# Substitutions in a nanobody designed against a DUF4189 protein

The target was a DUF4189 domain-containing protein from Alphaproteobacteria. The site combined strands rich in aromatic residues, their neighbouring loops and one face of a helix.

Target sequence: MLRILQTAIVSMALLAGTAMAQSAPQYWVTYAHDTKTGAWGLGWGKTDRQATINDALSRCAKPGCKSGDVTLARCIAAAQGTQGGPWFAAGNDANTAQGHAMRFCRNGGAGSTCEVQAVRCGG

Starting nanobody (VHH): EVQLVESGGGLVQPGGSLTLSCAASGFTFSSYIMAWYRQAPGKKRELVAFIFLNGGTDYMDSVKGRFTISRDNAKNSVYLQMNSLRAEDTAVYYCAAMRGLFMPYSWGQGTLVTVSS

Backbone model:
Amino acid sequence: MLRILQTAIVSMALLAGTAMAQSAPQYWVTYAHDTKTGAWGLGWGKTDRQATINDALSRCAKPGCKSGDVTLARCIAAAQGTQGGPWFAAGNDANTAQGHAMRFCRNGGAGSTCEVQAVRCGG
Amino acid sequence: EVQLVESGGGLVQPGGSLTLSCAASGFTFSSYIMAWYRQAPGKKRELVAFIFLNGGTDYMDSVKGRFTISRDNAKNSVYLQMNSLRAEDTAVYYCAAMRGLFMPYSWGQGTLVTVSS
């Protein structure tokens, strides 16, 4: 009886210990873009999908703004050239998000005129 | 307004081939990155392949060498040629239009691919 209770207490303590050991928060990112006006905004650093969408939409701030789907990532970047864009990408660090956004921008028709316009990271 | 309609799914034996098609309307097709995603039962939807406006492509590691994405801007269509199919390729396949990596604007309704003996 007592040894079973000690084993259960130790098991509960181990489970409590593992339950208290958590990874870093899982952040959502997305963008919003209005193709008619060219307005855009980023949403980042939130643990709720809808809050992330609302953040992006509020920063885009036009009636025609439409968000992309949310994705789990720490960072999001926007890149744009002299014509076309913006192009967006998520990444788990700023360099990865920027690199992917620039790759999208360059292959989206703006070529060497592409520049990173924003990078935002949670945490 | 934006519509993406997938077709070409079906039942196929391991080692077989299928070609998926996606017909797009209601937007300027040539201005979007096009992608195929898939969702296996009980799994998250995952990116399979995408194709840039200029025809450059990228693939997830498990399908590279077996799957080929292509686009025909004159027909507003994107395709996925799937060869050497395996049981783990069983999923609903979705066409998507993107301006952000992993963050599509629009989805199709999906086409089921089943790989089974």
């Amino acid at each position: 009886m007592l040894r079973i209770l000690q084993t259960a207490i130790v098991s509960m303590a181990l489970l409590a210990g593992t339950a208290m050991a958590q990874s870093a928060p899982q952040y959502w990112v997305t963008y919003a873009h209005d193709t008619k006006t060219g307005a855009w905004g980023l949403g980042w650093g939130k643990t709720d999908r809808q809050a992330t969408i609302n953040d992006a939409l509020s920063r885009c701030a036009k009636p025609g703004c439409k968000s992309g789907d949310v994705t789990l990532a720490r960072c999001i970047a926007a890149a744009q050239g002299t014509q076309g864009g913006p192009w967006f990408a998520a990444g788990n660090d700023a360099n990865t998000a920027q690199g992917h956004a620039m790759r999208f921008c360059r292959n989206g028709g703006a070529g060497s005129t592409c520049e990173v316009q924003a990078v935002r990271c949670g945490g | 307004e934006v519509q993406l309609v997938e077709s070409g799914g079906g039942l196929v034996q391991p080692g077989g081939s299928l070609t998926l098609s996606c017909a797009a309307s209601g937007f300027t097709f040539s201005s979007y990155i096009m992608a195929w995603y898939r969702q296996a039962p009980g799994k998250k939807r995952e990116l399979v392949a995408f194709i840039f406006l200029n025809g450059g492509t990228d693939y997830m590691d498990s399908v590279k060498g077996r799957f080929t994405i292509s686009r025909d801007n004159a027909k507003n269509s994107v395709y996925l040629q799937m060869n050497s199919l395996r049981a783990e390729d069983t999923a609903v396949y979705y066409c998507a239009a993107m301006r952000g990596l992993f963050m599509p604007y629009s989805w199709g309704q999906g086409t089921l691919v089943t790989v089974s003996s």

All structures and outcomes were computational predictions, and none was tested experimentally. Residues are numbered sequentially along each chain, without an antibody scheme.

Initially, the binder's CDR3 lay against the strands, making backbone hydrogen bonds to target Tyr31, Asp69 and Phe88. CDR1 and CDR2 met target Trp87 and the helix around Phe104.

## 1. Positions 99 and 101

Changing CDR3 arginine 99 to lysine and leucine 101 to tyrosine strengthened the modelled interaction, and this variant became the parent. Lys99 exchanged contacts with target His33 and Pro86 for packing against Tyr31 and Phe88. Tyr101 retained leucine's contacts with target Ala89, His100 and Phe104 and added a hydrogen bond to Arg103, plausibly through its hydroxyl. Neither substitution could be credited alone.

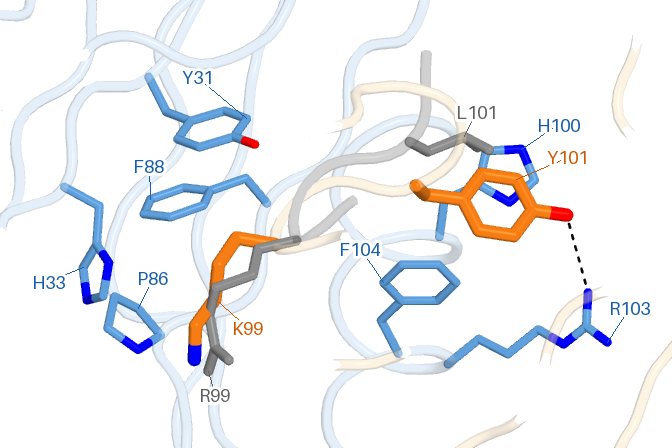
Arginine 99 to lysine and leucine 101 to tyrosine, with old side chains gray, new ones orange, and target residues including Tyr31, Phe88 and Arg103 blue. Here and below, any dashes link polar atoms that lie close in one sampled model; the description keeps to bonds found in a majority of the models.

## 2. Position 53

In CDR2, leucine 53 to isoleucine was predicted to be harmless, and the parent was kept. Leucine contacted target Gly108, while its branched isomer also reached Trp87 and formed a backbone hydrogen bond with Asn107. These additions brought no evident benefit.

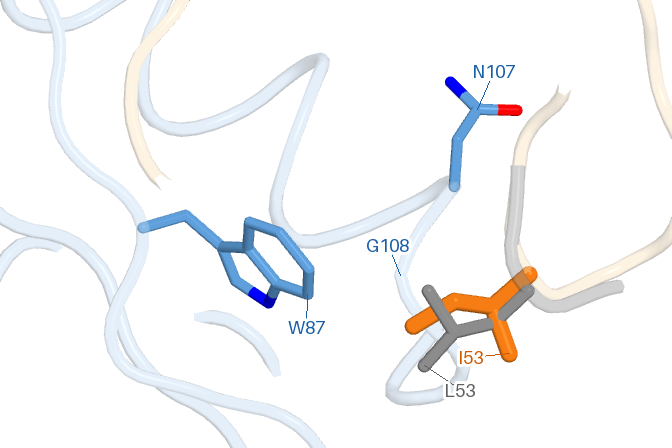
Leucine 53 to isoleucine beside target Trp87, Asn107 and Gly108.

## 3. Position 58

Aspartate 58 to serine, also in CDR2, left the modelled interaction essentially unchanged and was not adopted. Serine lost the salt bridge to target Arg103 and found no stable partner, suggesting that this charge pair contributed little.

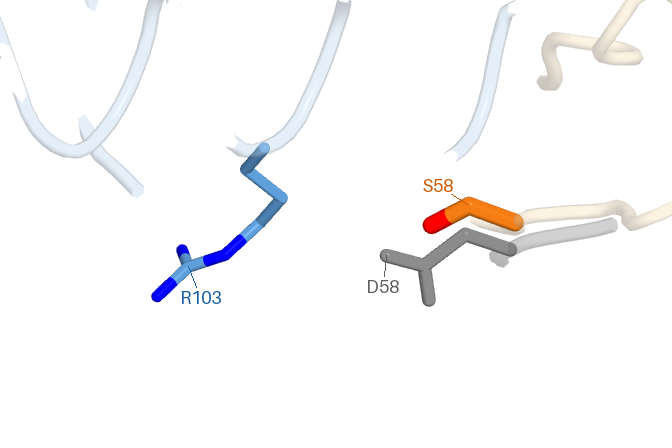
Aspartate 58 to serine near target Arg103.

## 4. Position 101

The modelled interaction got weaker with tyrosine 101 to isoleucine, so the parent stood. Isoleucine still touched target Phe104, but lost the packing on Ala89 and His100 and the hydrogen bonds to Phe88 and Arg103. Leucine had made most of those contacts, so isoleucine's branching close to the backbone may have mattered alongside the missing ring.

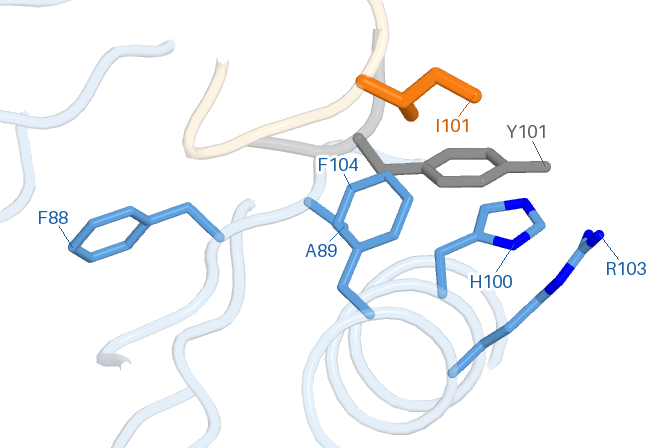
Tyrosine 101 to isoleucine among target Phe88, Ala89, His100, Arg103 and Phe104.

## 5. Position 105

Tyrosine 105 to arginine in CDR3 was predicted to be very harmful and was discarded. Tyrosine had rested against target Tyr31, Thr35 and Lys66 and hydrogen-bonded to the His33 backbone. The variant could not be placed reliably. A flexible cation may have been a poor replacement for a flat ring beside a lysine.

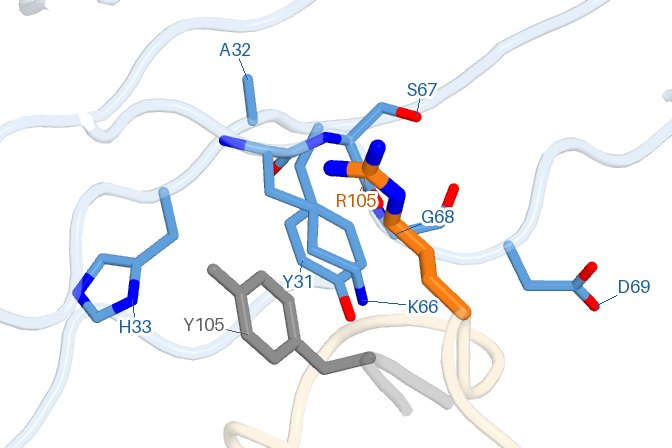
Tyrosine 105 to arginine, overlaid on the parent's pose near target Tyr31, His33 and Lys66.

## 6. Position 53

Leucine 53 to serine made little difference to the modelled interaction, and leucine stayed. Packing against target Gly108 gave way to glancing contact with Asn107 and Gly108. In this parent, leucine apparently had little to lose by being shortened.

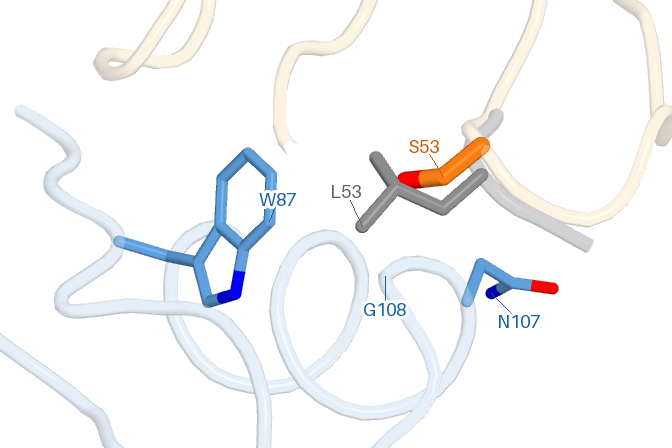
Leucine 53 to serine beside target Trp87, Asn107 and Gly108.

## 7. Position 32

In CDR1, tyrosine 32 to phenylalanine was predicted to be helpful and was carried forward. Tyrosine had only grazed target His33, Thr35 and Trp87, whereas phenylalanine packed against Thr35. Removing the hydroxyl may have let the ring settle closer. Binder Lys99 also gained contact with target His33, and binder Trp107 hydrogen-bonded to target Asp69.

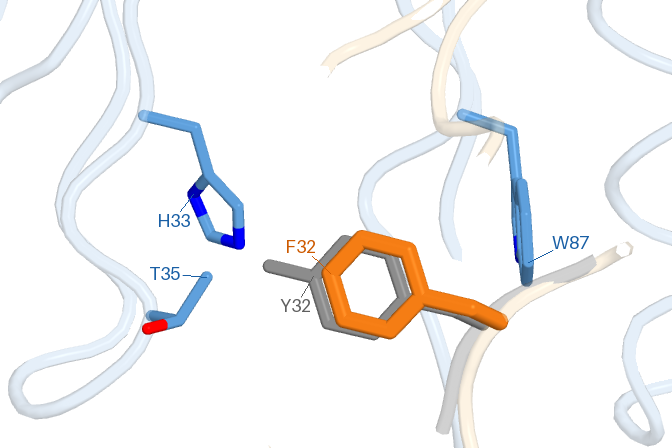
Tyrosine 32 to phenylalanine near target His33, Thr35 and Trp87.

## 8. Positions 52 and 99

This step combined phenylalanine 52 to asparagine with lysine 99 to isoleucine, and the modelled interaction got stronger, giving a new parent. In CDR2, packing on target Phe104 and Asn107 was replaced by a hydrogen bond to the Asn107 backbone and contact with Gly108. A small amide may suit the exposed backbone at this helix end.

Ile99 kept lysine's contacts with target Tyr31, His33, Trp87 and Phe88, suggesting that this aromatic patch needed no positive charge. Binder Asn54 gained a hydrogen bond to target Gln83, while binder Tyr101 lost its bond to target Arg103. The substitutions' separate contributions were unresolved.

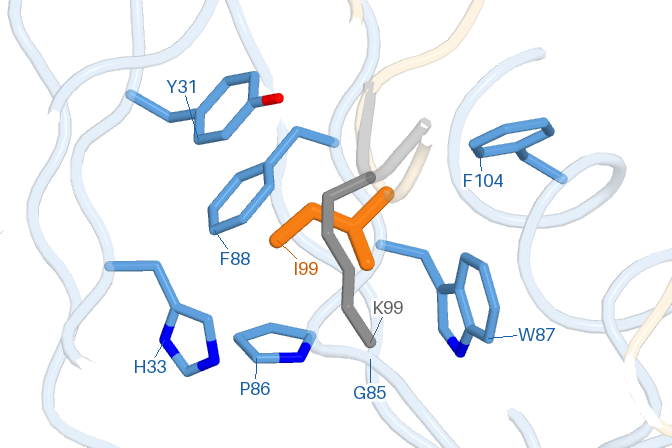
Lysine 99 to isoleucine among target Tyr31, His33, Trp87 and Phe88.

## 9. Position 105

Tyrosine 105 to serine greatly weakened the modelled interaction and was rejected. No dependable pose emerged. Serine retained a hydroxyl but was probably too short to reach the target's His33 backbone or cover Thr35 and Lys66.

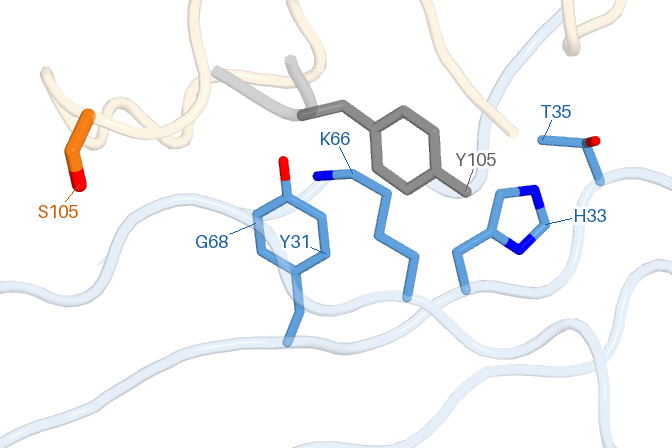
Tyrosine 105 to serine, overlaid on the parent's pose near target His33, Thr35 and Lys66.

## 10. Position 103

With CDR3 methionine 103 to glutamate, the modelled interaction became far weaker, so methionine remained. It had lain against target Val29, Tyr31, Asp69 and Thr71, whereas the variant had no reliable placement. Burying a carboxylate beside target Asp69 would probably incur both desolvation and charge repulsion.

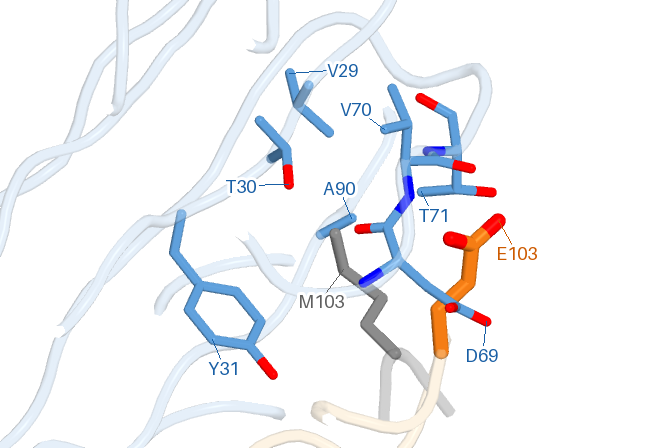
Methionine 103 to glutamate, overlaid on the parent's pose near target Val29, Tyr31, Asp69 and Thr71.

## 11. Positions 99 and 103

Together, isoleucine 99 to arginine and methionine 103 to proline were predicted to be very harmful, and neither was kept. The binding geometry became uncertain. Arginine had been accommodated in the starting design, making proline the likelier cause, although it was not tested alone. Proline lacks methionine's reach and its backbone NH, which could have disrupted the packing and hydrogen bond at target Tyr31.

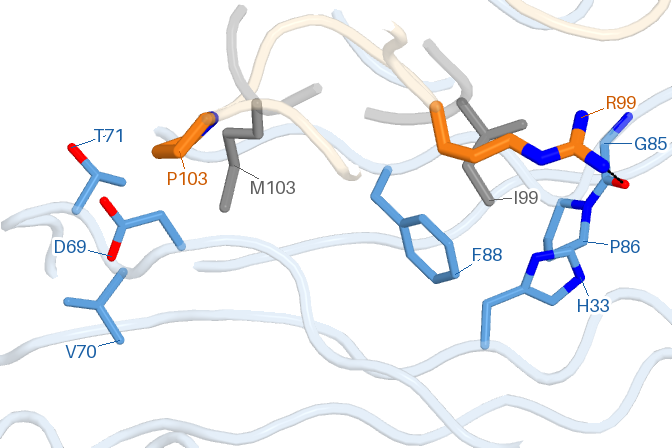
Isoleucine 99 to arginine and methionine 103 to proline, with target His33, Asp69, Thr71 and Phe88.

## 12. Positions 100 and 105

Glycine 100 to valine with tyrosine 105 to phenylalanine made the modelled interaction much weaker, leaving the parent in place. No trustworthy pose was found. Valine added bulk where glycine had skimmed target Tyr31, Phe88 and Phe104, while phenylalanine lacked the hydroxyl that bonded to the target's His33 backbone. Either could have been responsible.

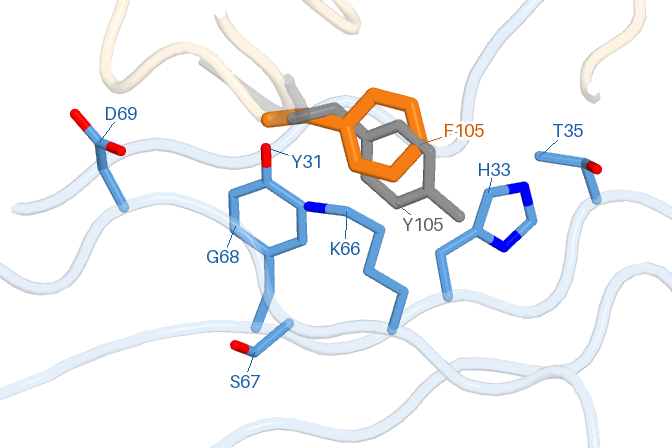
Tyrosine 105 to phenylalanine, overlaid on the parent's pose near target His33, Thr35 and Lys66.

## 13. Position 53

Leucine 53 to serine, repeated on the current parent, was predicted to be very harmful and was dropped. Leucine now packed against target Gln83 and Trp87 and shared a backbone hydrogen bond with Gly108; serine merely brushed Asn107, Gly108 and Gly109. Binder Val2, Phe32 and Ile33 also lost contacts. The contrast with step 6 suggested that the intervening substitutions had given leucine a larger role.

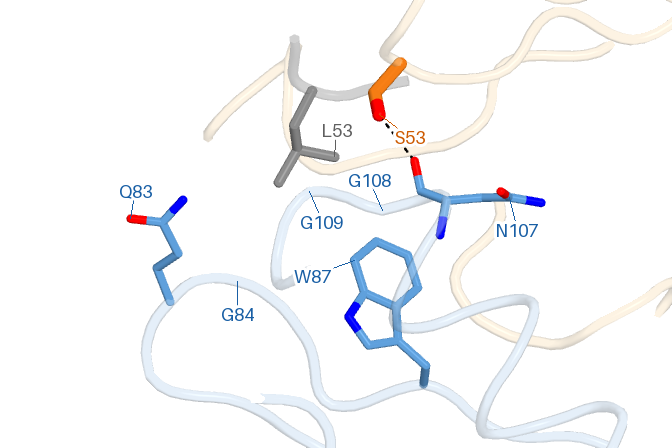
Leucine 53 to serine near target Gln83, Trp87 and Gly108.

## 14. Position 105

The modelled interaction weakened sharply with tyrosine 105 to histidine, which was not retained. Histidine preserved the backbone hydrogen bonds to target Tyr31 and Lys66 but lost the His33 bond and Thr35 packing, and the binder shifted. The smaller ring apparently could not span the same distance.

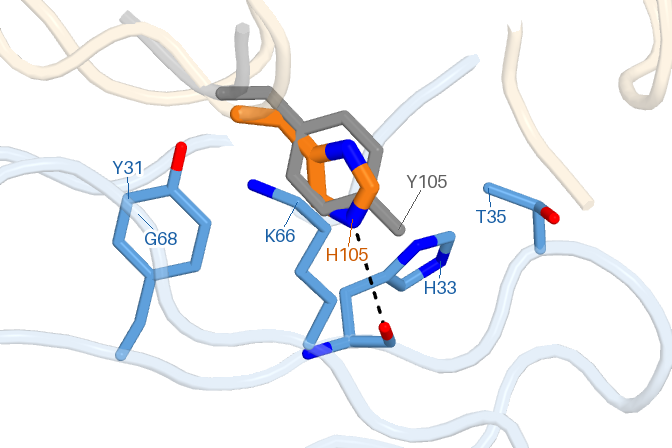
Tyrosine 105 to histidine among target Tyr31, His33, Thr35 and Lys66.

## 15. Position 100

Glycine 100 to valine alone was predicted to be very harmful, and glycine stayed. The variant could not be positioned with confidence. Since glycine made little contact, the loop probably depended on its small size or backbone freedom. This substitution could account for step 12, leaving the effect of phenylalanine at binder position 105 unknown.

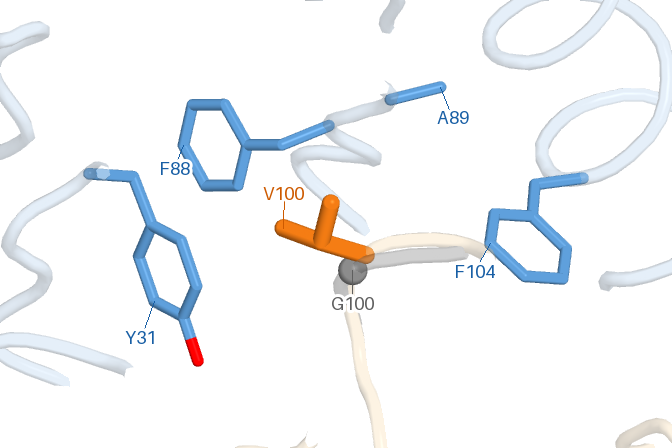
Glycine 100 to valine near target Tyr31, Phe88, Ala89 and Phe104.

## 16. Position 104

CDR3 proline 104 to tyrosine gave a far weaker modelled interaction and was set aside. Proline had packed against target Asp69 and shared a backbone hydrogen bond with it; the variant had no well-defined pose. Proline's rigidity may have aligned its neighbours, or tyrosine may have been too bulky.

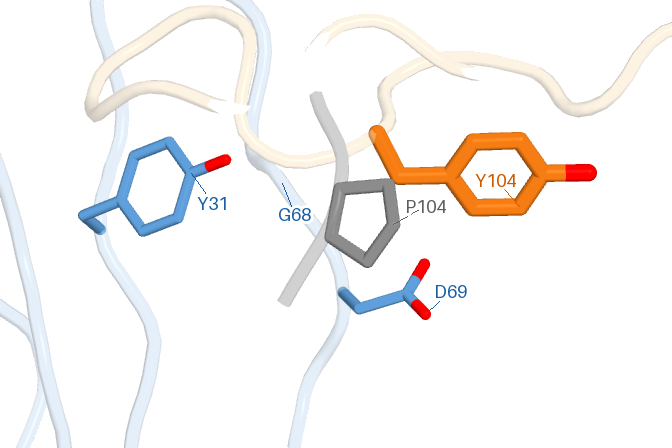
Proline 104 to tyrosine, overlaid on the parent's pose near target Tyr31, Gly68 and Asp69.

## Resulting design and site preferences

The best design came from step 8, and its modelled interaction was far stronger than the start's. It carried tyrosine 32 to phenylalanine, phenylalanine 52 to asparagine, arginine 99 to isoleucine and leucine 101 to tyrosine.

Final sequence: EVQLVESGGGLVQPGGSLTLSCAASGFTFSSFIMAWYRQAPGKKRELVAFINLNGGTDYMDSVKGRFTISRDNAKNSVYLQMNSLRAEDTAVYYCAAMIGYFMPYSWGQGTLVTVSS

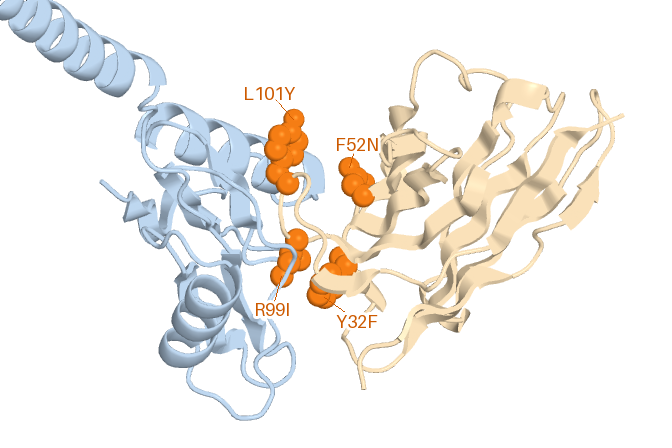
The final complex, with the target pale blue, the binder pale orange and side chains differing from the start as orange spheres.

The predictions favored an interface carried by CDR3, with backbone hydrogen bonds to target Tyr31, Lys66, Asp69 and Phe88. On the binder, they favored aliphatic Ile99 against the aromatic patch, a Tyr101 ring against the helix, a long nonpolar Met103, and the reach of Tyr105, with Gly100 and Pro104 probably shaping the loop. Support came from nonpolar Phe32 and Leu53 and the Asn52 amide, whereas the Asp58 charge appeared dispensable when tested.

The predictions disfavored valine at binder position 100, isoleucine at 101, glutamate and probably proline at 103, tyrosine at 104, and arginine, serine or histidine at 105. Serine at 53 was also disfavored once leucine there had engaged target Gln83 and Trp87.